# Antibody Fv variants against a CutC homolog

The binder covered a surface of helices and adjoining loops, where basic side chains lay beside an aspartate and exposed prolines. The target was a eumetazoan copper homeostasis protein CutC homolog, possibly a single domain of it.

Target: MEVCVDSVQSAINAQAGGASRVELCSNLMEGGTTPSIGLLRVIKSQITIPVFVMIRSRGGDFCYNDLEMEVMKEDLLALKRAGADGFVFGVLTQDGEVNAAACQSLLDIARPCPVTFHRGNNIII

Starting Fv: VH: EVQLVESGGGVVQPGGSLRLSCAASGFTFDDYRMHWVRQAPGKGLEWVSVINIDPDYKYYADSVKGRFSISRDDSKNSLYLQMNSLRTEDTALYYCAKLSDSAIVDDDSYRDGLDVWGQGTTVTVSS VL: QSVLTQPPSASGTPGQRVTISCSGSSSKSGGSYVNWYQQLPGTAPKLLIYSNNYRASGVPDRFSGSKSGTSASLAISGLQSEDEADYYCAAREPGNRRVFGGGTKLTVL

Here is the predicted structure of the unmutated complex.
């Protein structure tokens, strides 16, 4: 069972409650955005289950312009280097279709870390 | 054809130092976290240290913290372990190991096993 | 969670099924992943099982892993003489650390 969290205490509680991994973000009340490296590092110091990191440069839709994509690529690389166990992201076209080229550009940076387009029991399309 | 080859082991007196090396080939070294694991004669496996892709993120077993230093040189595909203030209980066969090759997947599986090991290099600390 | 307990030895006869237990494999939950390693005499360890129950590449079907709550098990069915080895469970600890169980020496009678 995957649990979405945006704080150190929530990550600890998720593990104690039997979660098999956590999906880490910031500002979960606003739909979740990319968390800080500091949050990732402290959570990994406290829990043993895998920490998957959300890569999402802003709230709102999943249609990112070139600069927003650049932010996501830089964040992905930085969080991969800092010890993320995997990543969660999705990029859509204006028509609501999966933006395959944009997703592939993020996947190329993420490897060899696993990537999911789903969040535990909360799927945002 | 993924290979890890350790070197630099030897015999040293207590309080001495050694630097172990691990040469990697057959994979993109700078994409993977790297580990040292040791095994005292006739004993089990003991995890020693890990270094992340960013070499500033390093972690150690309590038994070696403050005495051992892990490092990597991605341009040389090499992992290192600097061992200082050696004790007789550090006598062991030292392995380097690589985390599993993870395919990018959409399912719940997570790979964090040490899937490639070197042959080890022997460190003997004796007076 | 900082200690993984395995029986120091196990034995079986060819063709039988043997299980090796590993206790303390989660931080009070079923969330931690357990790996299993085989070490043949005089060789480096070899990854057998990752993520509780997935076989590593090249590992025969007769090896299987399972986890229930805080306990993990490695099962070897159709036991063969070449299965005589040391077996270690392993798990993650907080702070990006790893822990190995004490190991189980399997003897094939």

All structures and changes in binding described here were computed, and none was checked by experiment. Numbering runs sequentially along each chain. Binder residues are marked HC (heavy chain) or LC (light chain), and unmarked residues belong to the target.

## 1. HC D31G

With HC D31G applied, predicted binding fell sharply. In CDR-H1, the aspartate had formed salt bridges with K80 and R111 and rested against P112. With glycine, the binder could not be placed reliably on the target. Removing the side chain and loosening the backbone probably cost it an anchor. The starting design remained the running best.

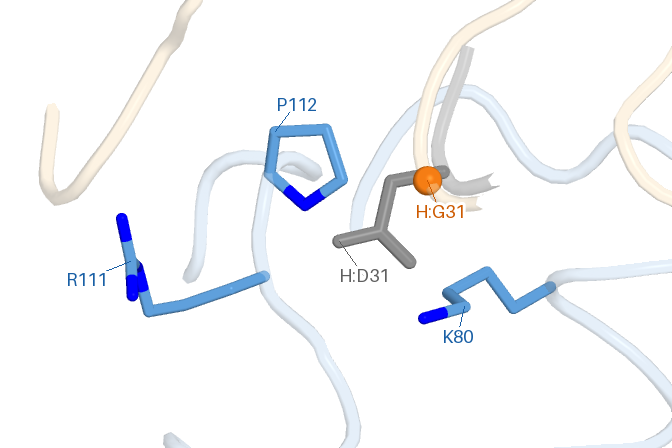
HC D31G beside target K80, R111 and P112, with the old side chain in gray, the new in orange and target residues in blue. The close-ups each come from a single predicted structure, whose polar contacts are dashed; the text counts only contacts that most of the models share.

## 2. LC G30L

Predicted affinity for the LC G30L variant rose, and it became the running best. Neither residue at this CDR-L1 position kept a consistent contact with the target, but the pose shifted. In CDR-H3, HC I104 gained packing against P114, and HC D107 a backbone hydrogen bond to R21. The HC D31 salt bridge to R111 and an HC Y110 hydrogen bond to D85 were lost. The benefit was presumably indirect, perhaps from leucine restricting the loop's shape.

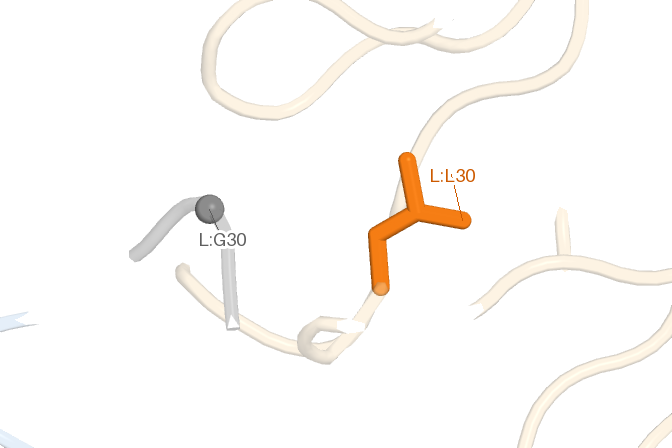
LC G30L, with the old binder laid onto the new pose and no target residue near enough to draw.

## 3. LC N96D

After LC N96D, the binder was expected to bind more tightly, and the mutation was carried forward. In CDR-L3, a hydrogen bond to the helix residue K44 became a salt bridge, although the new carboxylate also lay near the like-charged D85. Aspartate suits a neighboring lysine, but this comparison did not establish that charge caused the gain.

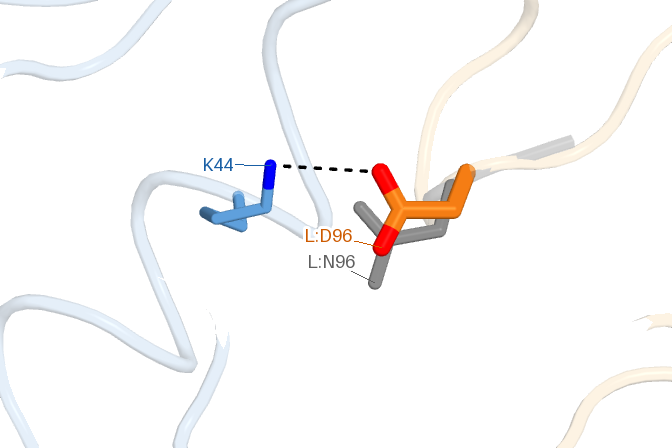
LC N96D beside target K44.

## 4. HC R33F

HC R33F was predicted to perform like the running best and was not kept. The CDR-H1 arginine had paired with D85 and hydrogen-bonded to the A84 backbone, while sitting close to the positive K44. Phenylalanine only grazed G83. Relief from repulsion may have offset the lost polar contacts.

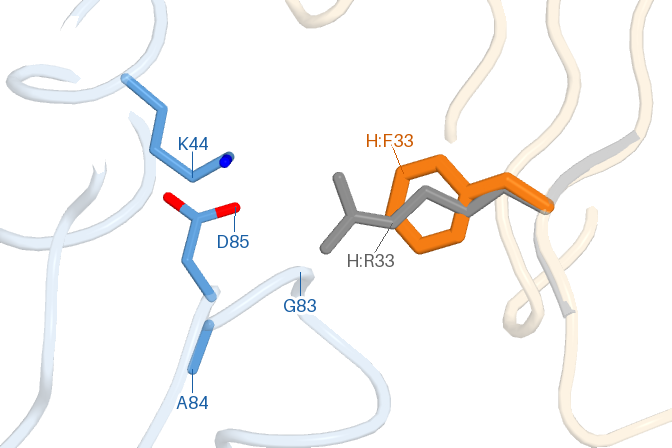
HC R33F with target K44, G83, A84 and D85.

## 5. HC Y110H

When HC Y110H was applied, modelled binding went down, so tyrosine stayed. Its CDR-H3 ring had lain against P50, F52 and D85, whereas histidine found no lasting contact. HC I104 also lost its packing with F52. The smaller, more polar ring probably could not cover this largely nonpolar patch.

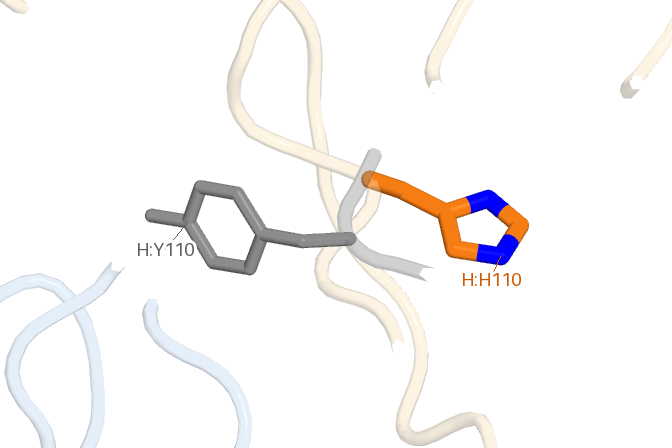
HC Y110H, with the old binder laid onto the new pose and no target residue within drawing range.

## 6. HC D106Q

Predicted affinity for HC D106Q stayed about the same, and the running best stood. The CDR-H3 aspartate had only brushed R21, and glutamine made no regular contact. Elsewhere, HC S102 and LC S32 gained hydrogen bonds to the backbones of P112 and A19, respectively. HC I104 lost contact with F52 and P114, and LC Y33 lost its bond to the S20 backbone. These exchanges may have balanced out.

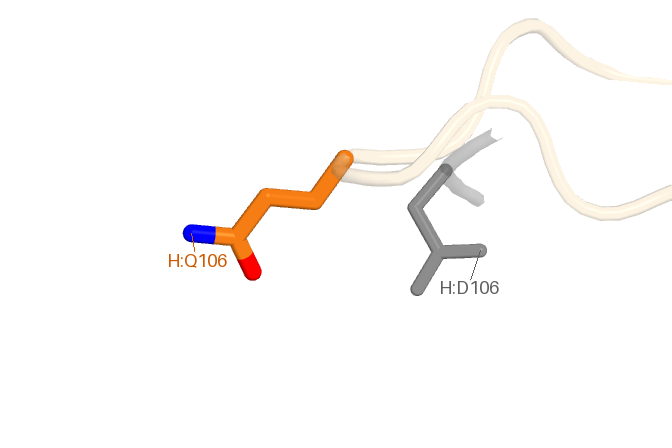
HC D106Q, with the old binder laid onto the new pose and no target residue close enough to show.

## 7. LC D96E

After LC D96E, the binder was predicted to bind as before, and aspartate was retained. The longer glutamate preserved the K44 salt bridge, added packing against that lysine and avoided the close approach to D85. The site apparently accommodated either acid.

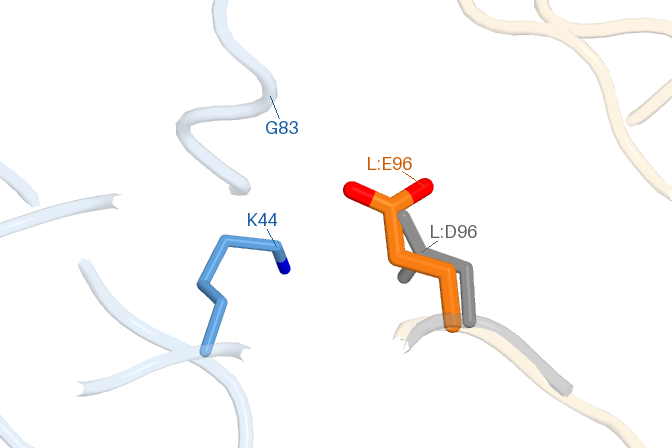
LC D96E with target K44 and G83.

## 8. LC D96L

LC D96L also matched the running best in the predictions and was set aside. Leucine gave up the salt bridge and met K44 only lightly, while HC N52 gained a hydrogen bond to the R81 backbone. That bond and the end of the repulsion with D85 may have compensated. A charge here was evidently optional.

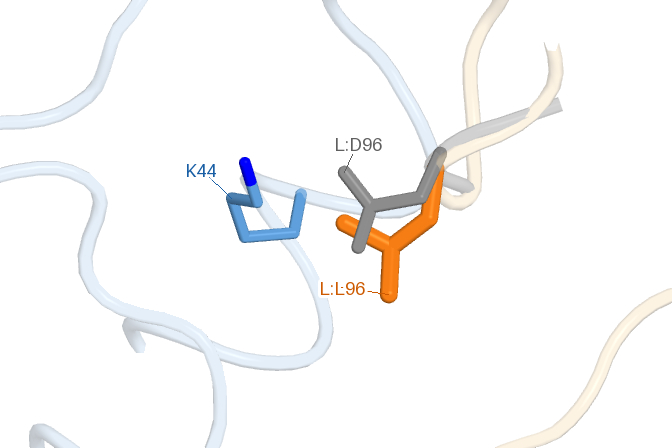
LC D96L next to target K44.

## 9. HC D54I

With HC D54I applied, computed binding dropped steeply, and the mutation was rejected. Both side chains at this CDR-H2 position lay against R81, so the contacts did not explain the loss. Aspartate may have complemented the basic surroundings or supported a turn that β-branched isoleucine disfavored.

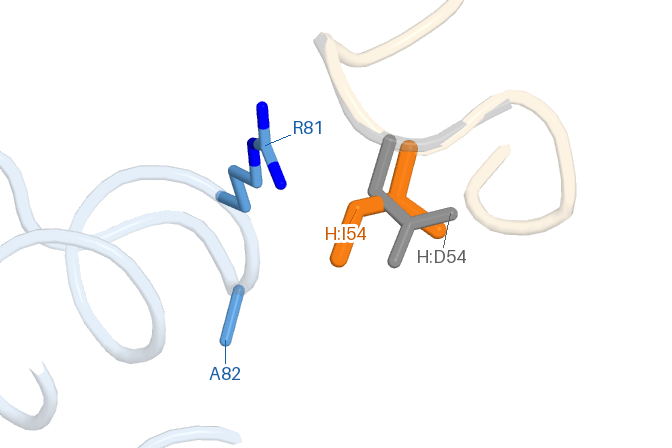
HC D54I beside target R81 and A82.

## 10. HC I53L

Predicted affinity for the HC I53L variant went up, making it the running best. In CDR-H2, isoleucine had been only in marginal contact with K80 and R81, whereas leucine settled against both. The neighboring HC D54 gained a backbone-to-backbone hydrogen bond with R81. Lysine and arginine have long nonpolar stems, and leucine's branch, farther from the backbone, probably fitted them better.

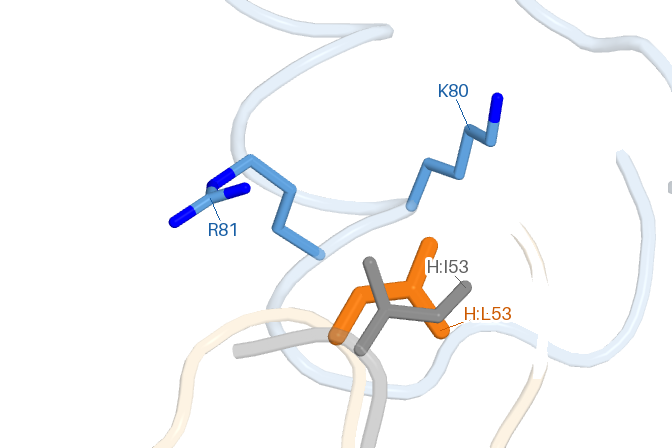
HC I53L against target K80 and R81.

## 11. LC D96N

After LC D96N restored the original residue, the binder was expected to bind more loosely, so aspartate stayed. The K44 salt bridge reverted to a hydrogen bond. LC R92 gained a hydrogen bond to the T48 backbone, and HC Y59 lost one to R41. The result agreed with variant 3, but since uncharged leucine had been tolerated, lost charge could not be the whole explanation.

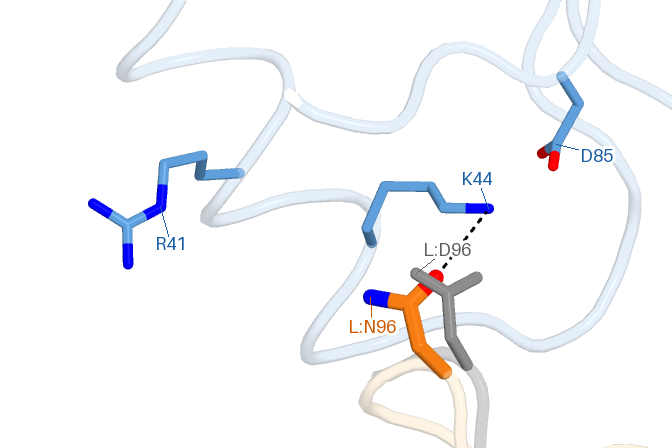
LC D96N with target R41, K44 and D85.

## 12. LC Y33H

LC Y33H was modelled as level with the running best and was not adopted. The CDR-L1 tyrosine had leaned on S20 and P50 and hydrogen-bonded to the S20 backbone. Histidine kept only faint contact with both. Unlike HC Y110, this tyrosine seemed to contribute little that histidine could not.

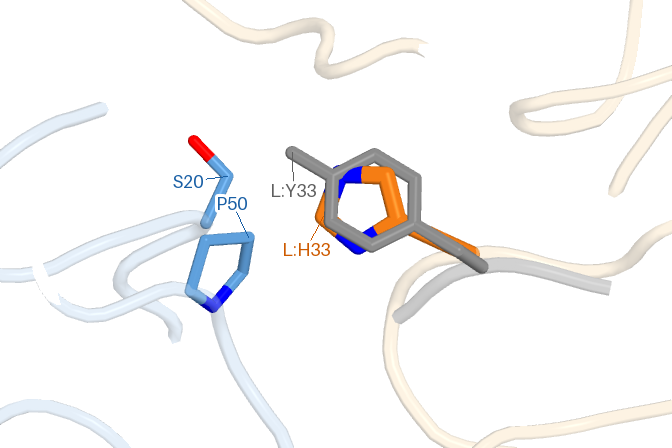
LC Y33H near target S20 and P50.

## 13. LC S32T

When LC S32T was applied, predicted binding stayed flat, and serine was kept. This CDR-L1 residue had skimmed A19 and I49, while threonine rested on S20 instead. The extra methyl group apparently fitted without adding much.

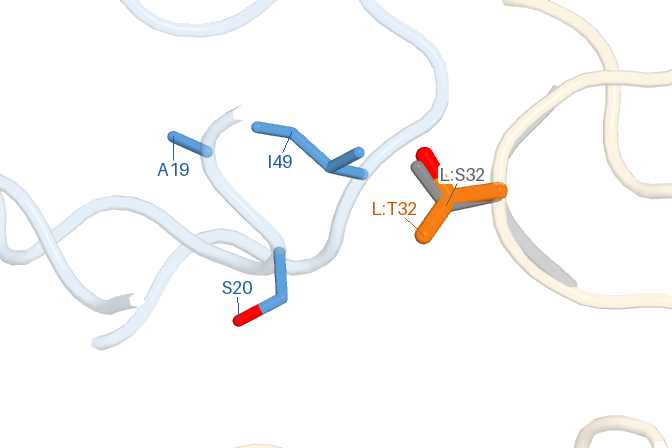
LC S32T with target A19, S20 and I49.

## 14. HC Y57L

Predicted affinity for HC Y57L was essentially unchanged, so the running best stood. The CDR-H2 tyrosine had covered R41 and A82, and leucine retained only A82. HC Y59 lost its hydrogen bond to R41, but HC D54 gained a salt bridge to it. The arginine's change of partner may have preserved the balance.

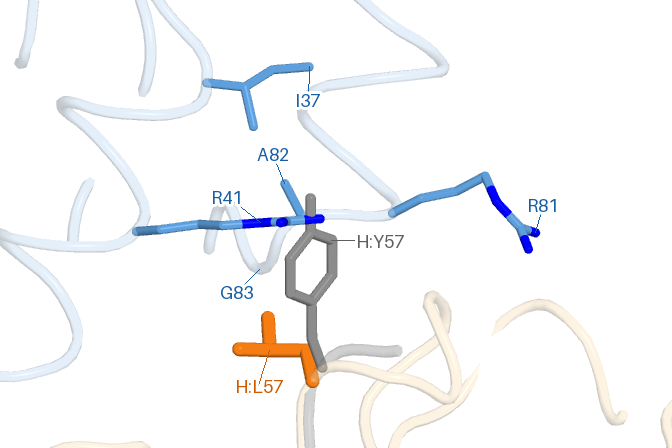
HC Y57L among target I37, R41, R81, A82 and G83.

## 15. LC P94V

After LC P94V, the binder was expected to bind much as before, and proline stayed. In CDR-L3, proline had lain along S45, Q46, I47 and T48. Valine kept all but T48, whose backbone gained a hydrogen bond from LC R92. Either compact nonpolar residue seemed adequate.

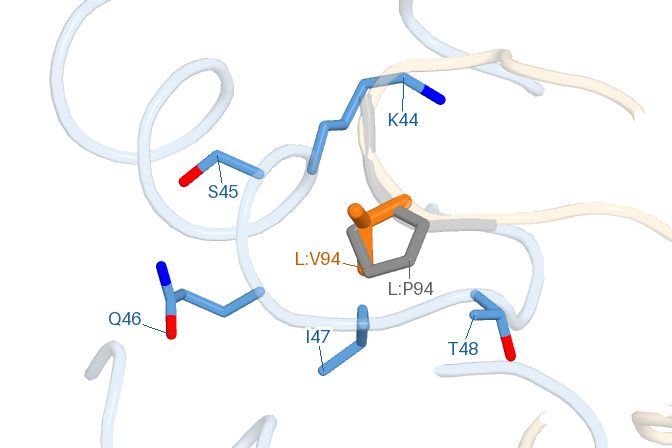
LC P94V along target K44, S45, Q46, I47 and T48.

## The final design

The best design overall was variant 10, carrying HC I53L + LC G30L + LC N96D. It had a confidently modelled interface and was predicted to bind far better than the starting Fv.

Final Fv: VH: EVQLVESGGGVVQPGGSLRLSCAASGFTFDDYRMHWVRQAPGKGLEWVSVINLDPDYKYYADSVKGRFSISRDDSKNSLYLQMNSLRTEDTALYYCAKLSDSAIVDDDSYRDGLDVWGQGTTVTVSS VL: QSVLTQPPSASGTPGQRVTISCSGSSSKSLGSYVNWYQQLPGTAPKLLIYSNNYRASGVPDRFSGSKSGTSASLAISGLQSEDEADYYCAAREPGDRRVFGGGTKLTVL

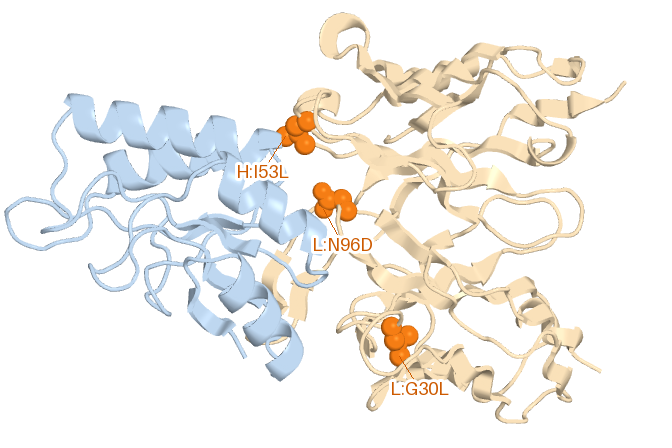
The final complex, with the target in pale blue, the binder in pale orange and side chains that differ from the start as orange spheres.

## What the target wanted from a binder

Around K80, R81 and P112, the predictions favored aspartates at HC 31 and HC 54, with leucine at HC 53 against the lysine and arginine stems. Over P50 and F52, they favored the large ring of HC Y110. Beside K44, aspartate, glutamate or leucine at LC 96 did comparably well. Leucine at LC 30 appeared to help indirectly, through the pose.

The substitutions tried at HC 33, 57 and 106 and LC 32, 33 and 94 made little predicted difference, even when contacts disappeared. The choices to avoid were glycine at HC 31 and isoleucine at HC 54 above all, followed by histidine at HC 110 and asparagine at LC 96.